# Nanobody replacements against a DUF370 domain-containing protein

A leucine set between a glutamate and a proline gives a polar loop of this target a distinctly hydrophobic spot. The target is a DUF370 domain-containing protein from Bacillota, and the binder is a nanobody of 119 residues.

Target sequence: MYIHLGHVTLTALKNIVGIFDMDTATVQKATRNFLRQGEINHEIINVSNELPKTFVVCERKGVKKTYISPVAVGTLEKRLNRKL

Starting nanobody: QVQLVESGGGLVQAGGSLRLSCTASGRTSDLSGNAWFRQAPGKEREFLATVYWRSGGTYYMDSVKGRFTISRDKGKNTVYLQMDSLKPEDTAVYYCTAGDKYRPTPAYWGQGTQVTVSS

Co-folded model of the target and the binder:
Amino acid sequence: MYIHLGHVTLTALKNIVGIFDMDTATVQKATRNFLRQGEINHEIINVSNELPKTFVVCERKGVKKTYISPVAVGTLEKRLNRKL
Amino acid sequence: QVQLVESGGGLVQAGGSLRLSCTASGRTSDLSGNAWFRQAPGKEREFLATVYWRSGGTYYMDSVKGRFTISRDKGKNTVYLQMDSLKPEDTAVYYCTAGDKYRPTPAYWGQGTQVTVSS
């Protein structure tokens, strides 16, 4: 079962660790460090050329991927609820 | 309402640098974020970089990461885009954008400033 993160990008629901708003979540230093480490480790995936609103942290068998999505947190949460 | 005015565009040789400025006027107390977009001839408008006002954090698209730097001077209601190592493919009209607490970025748009990078 998959969810759209914007454009043509899909991810499996079971791999989602968390969904975070770019503006509010990056207030915390720990969050900024997490994203910086993700860039260094090549774990960041840009979904589109649109302004980023959300980052979606995914993990499967120890492999981390963080998707930068133009879809708002509220919209993604509604999509998740419809799948559950 | 908020008005945005860009400046600093022009003609520059490949490998050169430009600094774009974007100054906000009007009801600036409610501004919540700024972003830069560009549009090259025959292409769709694309997002380049943003600064998030709550965190002060920034985000850059891969095409400009490491070459462009967005920064903000709260005291002057001004956002900058420092563009280094410019390439001919950076030739475009550059737009400053903003949002407020009611309408997220990019709710407000400047008129744009032309940047031309010659090879």

All structures here are computed, and the effect of each sequence change is inferred from a model's rating of the interface, with nothing measured. Residues are numbered sequentially along each chain, with no antibody numbering scheme. Each mutant is compared with the template, the best design so far. Replacements are always in the binder.

## Tyr59His

The first mutant trades a CDR2 tyrosine for a smaller, more polar ring. The model cannot place the starting nanobody reliably on the target, so the original contacts are unknown. Predicted binding is reduced. The mutant's placement is also uncertain, which leaves the loss unexplained.

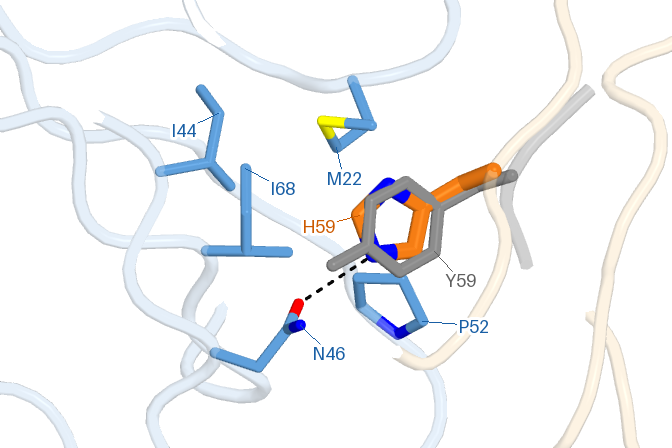
Tyr59His, with the old side chain in gray, the new one in orange and target residues, including Met22, Asn46, Pro52 and Ile68, in blue. Here and below, any dashes link polar atoms that lie close in one sampled model; the description keeps to bonds found in a majority of the models.

## Ser55Asn

Ser55 of CDR2, with no known partner, becomes a larger amide. The mutant is a poorer predicted binder, and no dependable structure shows why.

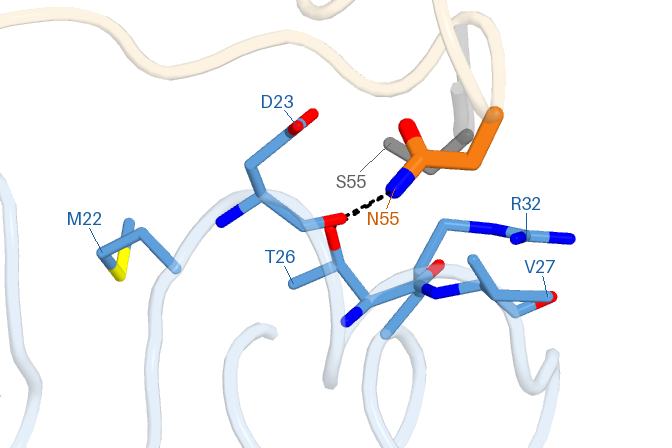
Ser55Asn with target residues including Thr26, Val27 and Arg32.

## Tyr52Lys

A flexible, positively charged chain replaces another CDR2 aromatic whose contacts are unknown. This is computed to be unfavorable. The binding mode stays unresolved, so either the lost ring or the added charge could be responsible.

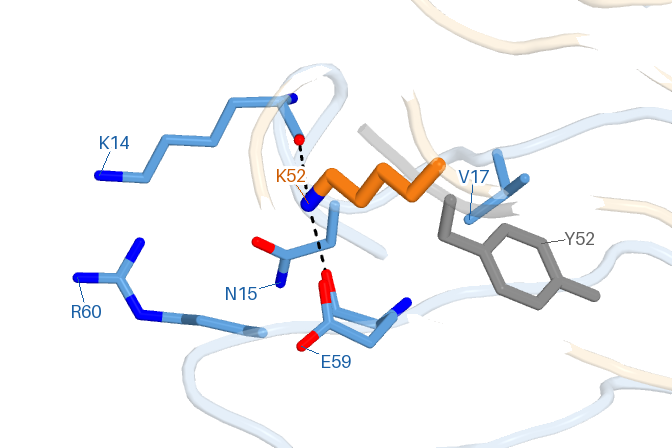
Tyr52Lys, with the old binder laid onto the new pose, near target residues including Lys14, Val17 and Glu59.

## Gly99Leu, Thr105Asp and Ala107Asp

CDR3 receives a hydrophobic side chain and two negative charges, at positions with no established contacts. The combination is inferior by the score. It does not settle on the target, and the individual effects cannot be separated.

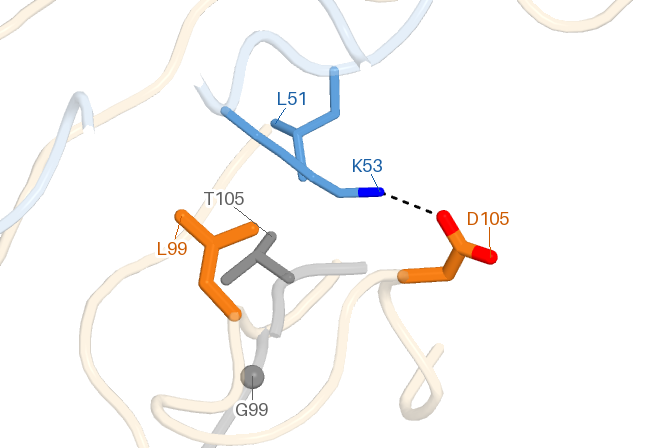
Thr105Asp and Gly99Leu, with the old binder laid onto the new pose, near target Leu51 and Lys53.

## Trp53Tyr, Pro106Tyr and Ala107Asp

This mutant shrinks a CDR2 aromatic and adds a ring and an acid to CDR3, again without known contacts to lose. Predicted binding is essentially unchanged. The placement remains doubtful, and the starting design stays as the template.

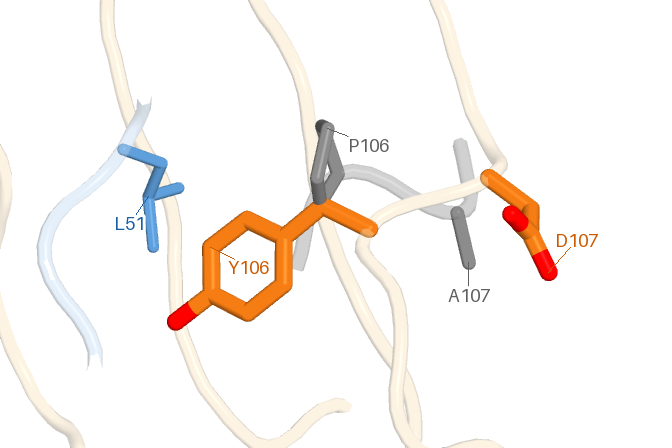
Pro106Tyr and Ala107Asp with target Leu51.

## Ser55Tyr, Tyr59Leu and Thr105Tyr

Tyrosines replace small hydroxyl residues in CDR2 and CDR3, while Tyr59 becomes aliphatic. None of the original residues has a defined partner. Together the replacements are predicted to destabilize the complex, with no reliable model to assign the cause.

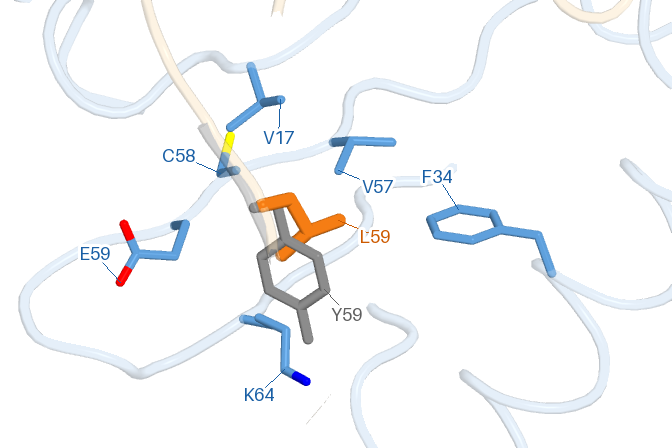
Tyr59Leu, with the old binder laid onto the new pose, near target residues including Val17, Phe34 and Val57.

## Tyr52Leu

Tyr52, its surroundings still undefined, is now replaced by an uncharged hydrophobic residue. Predicted binding is reduced, and the pose remains uncertain. Since lysine also does worse here, the tyrosine itself may supply something useful.

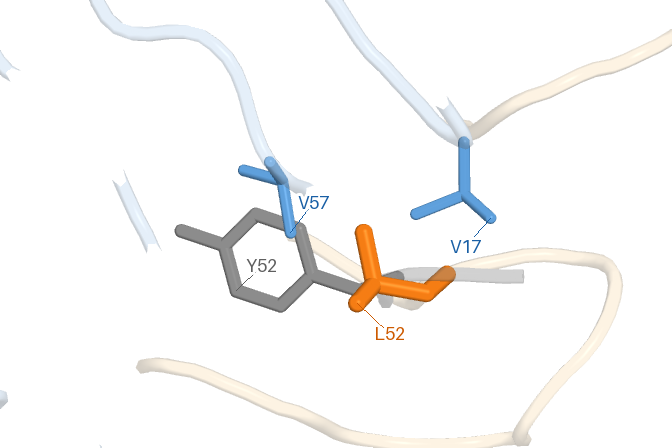
Tyr52Leu, with the old binder laid onto the new pose, near target Val17 and Val57.

## Ser55Leu

A branched hydrocarbon takes the place of Ser55, whose contacts are still unknown. The result is a poorer predicted binder with no trustworthy placement. Asparagine and leucine differ in polarity but both exceed serine in size, so bulk may be the shared problem.

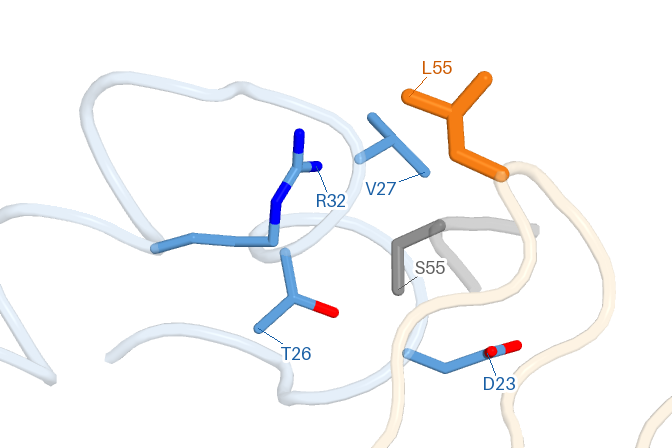
Ser55Leu with target Asp23, Thr26, Val27 and Arg32.

## Gly57Phe

Gly57 of CDR2 has no side chain and no known contacts, and it gains an aromatic ring. Predicted binding is improved, and this mutant becomes the template.

The nanobody now adopts a well-defined pose, with Phe57 against the target's Met22 and its helical residues Thr26, Arg32 and Leu35. Methionine, leucine, the threonine methyl and the aliphatic stem of arginine can all offer nonpolar surface. The ring probably anchors CDR2 by covering a patch that glycine cannot.

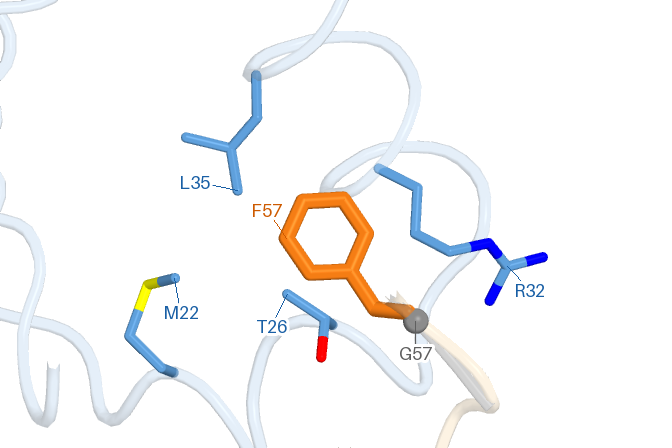
Gly57Phe with target Met22, Thr26, Arg32 and Leu35.

## Phe57Gly, Gly99Ile and Thr105Asp

Phe57, which covers that patch, reverts to glycine. In CDR3, Gly99 has no lasting contact and Thr105 rests against target Leu51. The mutant is far inferior by the score, and the defined pose disappears. Losing the ring is the likely cause, given its effect alone, though the CDR3 replacements may contribute.

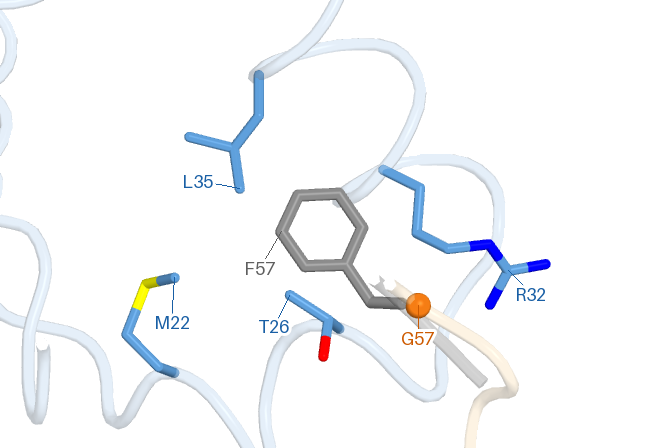
Phe57Gly with target Met22, Thr26, Arg32 and Leu35.

## Ser55Asn, Phe57Gly and Lys101Pro

The same reversion accompanies replacements of Ser55, which hydrogen bonds to target Thr26 and packs against it and Val27, and of CDR3's Lys101, which has no steady partner. The set is computed to be strongly unfavorable. The pose is again lost, consistent with a need for Phe57, although Ser55Asn also did worse alone.

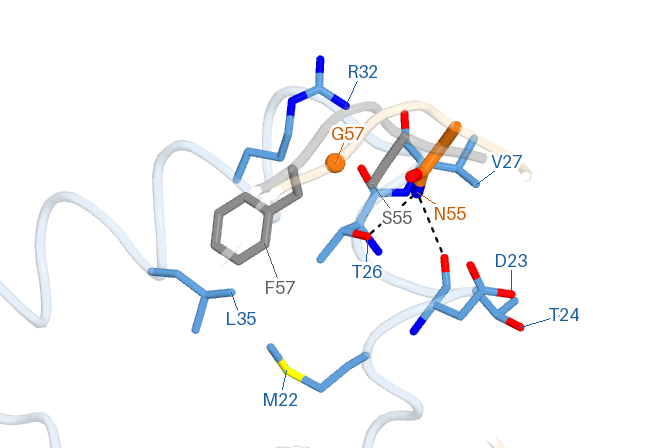
Ser55Asn and Phe57Gly with target residues including Met22, Thr26, Val27 and Leu35.

## Ser32Lys

Ser32 in CDR1 only grazes the target's Asp23. With lysine here, the nanobody is a better predicted binder, and the replacement joins Phe57 in the template.

Lys32 forms a salt bridge with that aspartate, probably because it has both the reach and the charge that serine lacks. Elsewhere, binder Glu46 now meets target Asn49 and binder Pro106 meets target Leu51, suggesting a small adjustment of the whole interface.

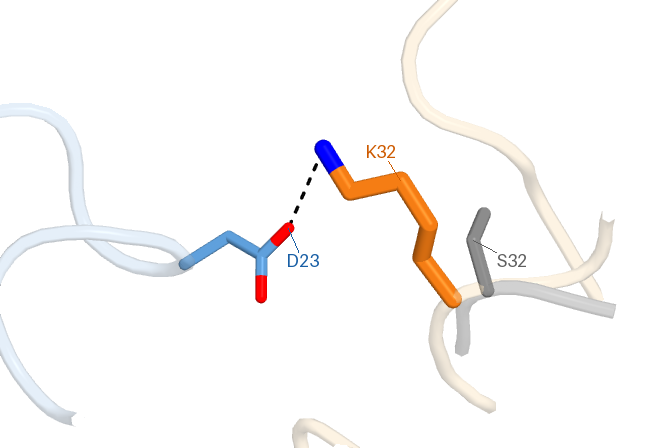
Ser32Lys with target Asp23.

## Thr50Tyr

Thr50 of CDR2, in marginal contact with target Leu51, becomes a much larger aromatic. This is predicted to destabilize the complex severely, and no reliable pose survives. The ring may crowd the target's loop: a light contact need not mean there is room to fill.

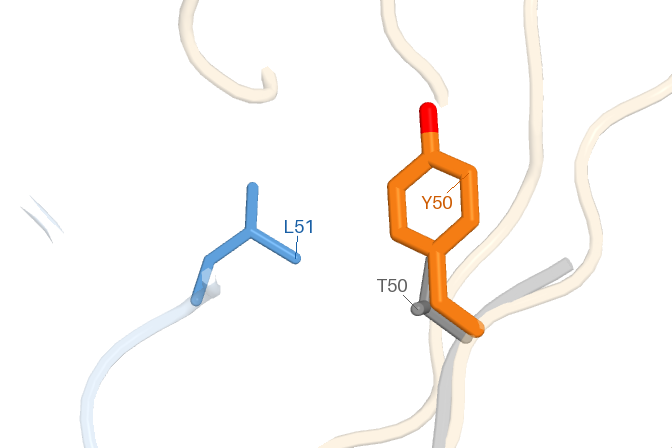
Thr50Tyr with target Leu51.

## Ser55His, Phe57Trp and Pro106Ser

Ser55 hydrogen bonds to target Thr26 and lies against Val27. Phe57 contacts target Thr26, Arg32, Leu35 and Arg36, while Pro106 rests on target Leu51. With all three replaced, predicted binding is greatly reduced and the placement becomes uncertain. Crowding in CDR2 or the loss of proline's packing could explain this, and tryptophan cannot be judged separately.

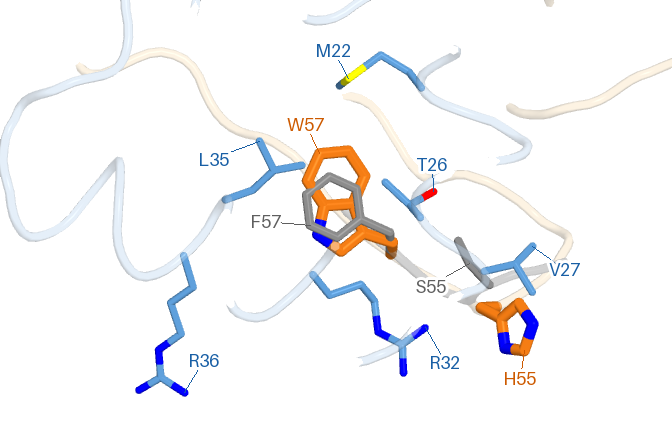
Phe57Trp and Ser55His with target residues including Thr26, Val27, Arg32 and Leu35.

## Trp53Tyr, Gly99Leu and Thr105Asp

Neither Trp53 nor Gly99 has a persistent target contact, and Thr105 just brushes the target's Lys53. The mutant is far superior by the score, and all three replacements pass into the template.

Leu99 packs against target Leu51, and Asp105 forms a salt bridge with target Lys53. Tyr53 still has no regular partner. The gain comes even though binder Tyr52 loses a hydrogen bond to the backbone of target Pro52, and binder Ser55 loses its hydrogen bond and packing with target Thr26.

Matching hydrophobic and charged groups in CDR3 is a plausible explanation, but no replacement is tested alone. The same CDR3 pair did worse on the starting design, alongside Ala107Asp. It may help only once the nanobody is anchored, or Asp107 may have masked its benefit.

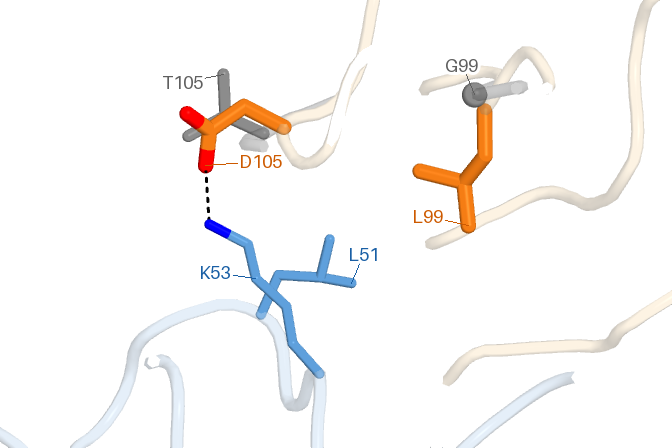
Thr105Asp and Gly99Leu with target Leu51 and Lys53.

## Ser55Leu on the updated template

Ser55 now only skims the target's Thr26, Val27 and Arg32. Leucine in this setting makes a much poorer predicted binder. It does pack against target Val27, so the contacts alone do not explain the drop. Every mutant with a larger residue here has done worse, which suggests limited space or a CDR2 conformation that prefers serine.

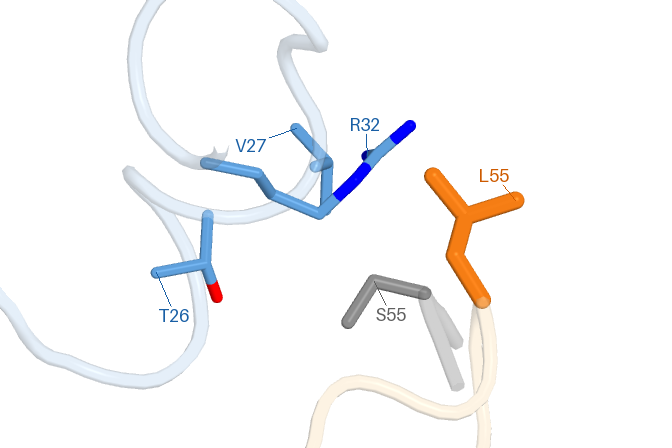
Ser55Leu with target Thr26, Val27 and Arg32.

## Tyr59Val

Tyr59 lies against target Met22, Pro52 and Ile68 and hydrogen bonds to target Asn46. Shortening it to valine is computed to be unfavorable.

Val59 keeps the Met22 and Pro52 contacts but loses Ile68 and the hydrogen bond, while binder Met61 gains a contact with target Asn49. The position seems to need tyrosine's long ring and polar tip together, which also fits the earlier results with histidine and leucine.

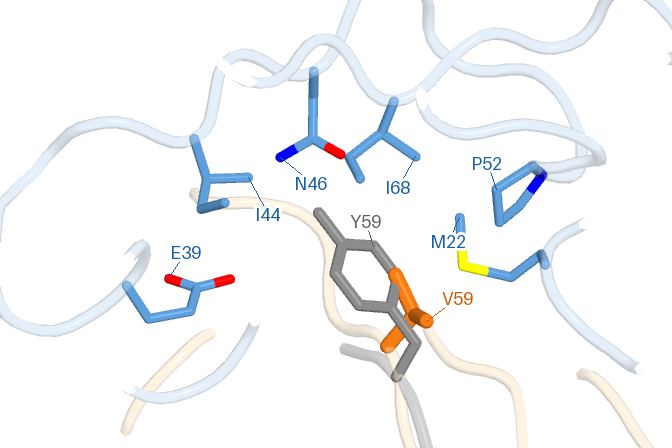
Tyr59Val with target residues including Met22, Asn46, Pro52 and Ile68.

## The best design and what the target favors

The best design carries Ser32Lys, Trp53Tyr, Gly57Phe, Gly99Leu and Thr105Asp. It is a far better predicted binder than the start and has a confidently modelled interface.

Final nanobody: QVQLVESGGGLVQAGGSLRLSCTASGRTSDLKGNAWFRQAPGKEREFLATVYYRSGFTYYMDSVKGRFTISRDKGKNTVYLQMDSLKPEDTAVYYCTALDKYRPDPAYWGQGTQVTVSS

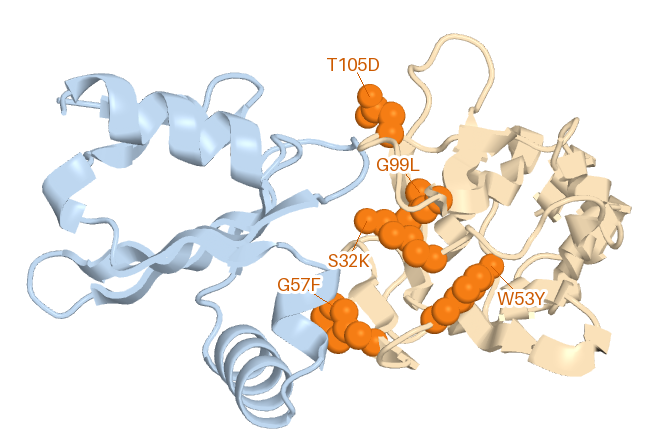
The whole final complex, with the target in pale blue, the binder in pale orange and the side chains that differ from the start as orange spheres.

On the target's helical side, the predictions favor phenylalanine at binder position 57, against Thr26, Arg32 and Leu35. They also favor keeping the binder's tyrosines: Tyr52 against target Met22 and Asp23, and Tyr59 spanning target Met22, Pro52 and Ile68 while hydrogen bonding to Asn46.

The target's Leu51 calls for nonpolar neighbors, supplied by binder Leu99 and Pro106 and by framework Phe37 and Phe47. Phe47 also forms a backbone hydrogen bond with target Asn49. Charged target residues are best met by opposite charges: binder Lys32 for Asp23, binder Asp105 for Lys53 and framework Lys65 for Glu39.

The predictions argue against removing the ring at binder position 57, replacing Tyr52 or Tyr59, and enlarging Ser55 or Thr50, even where those small residues make little contact.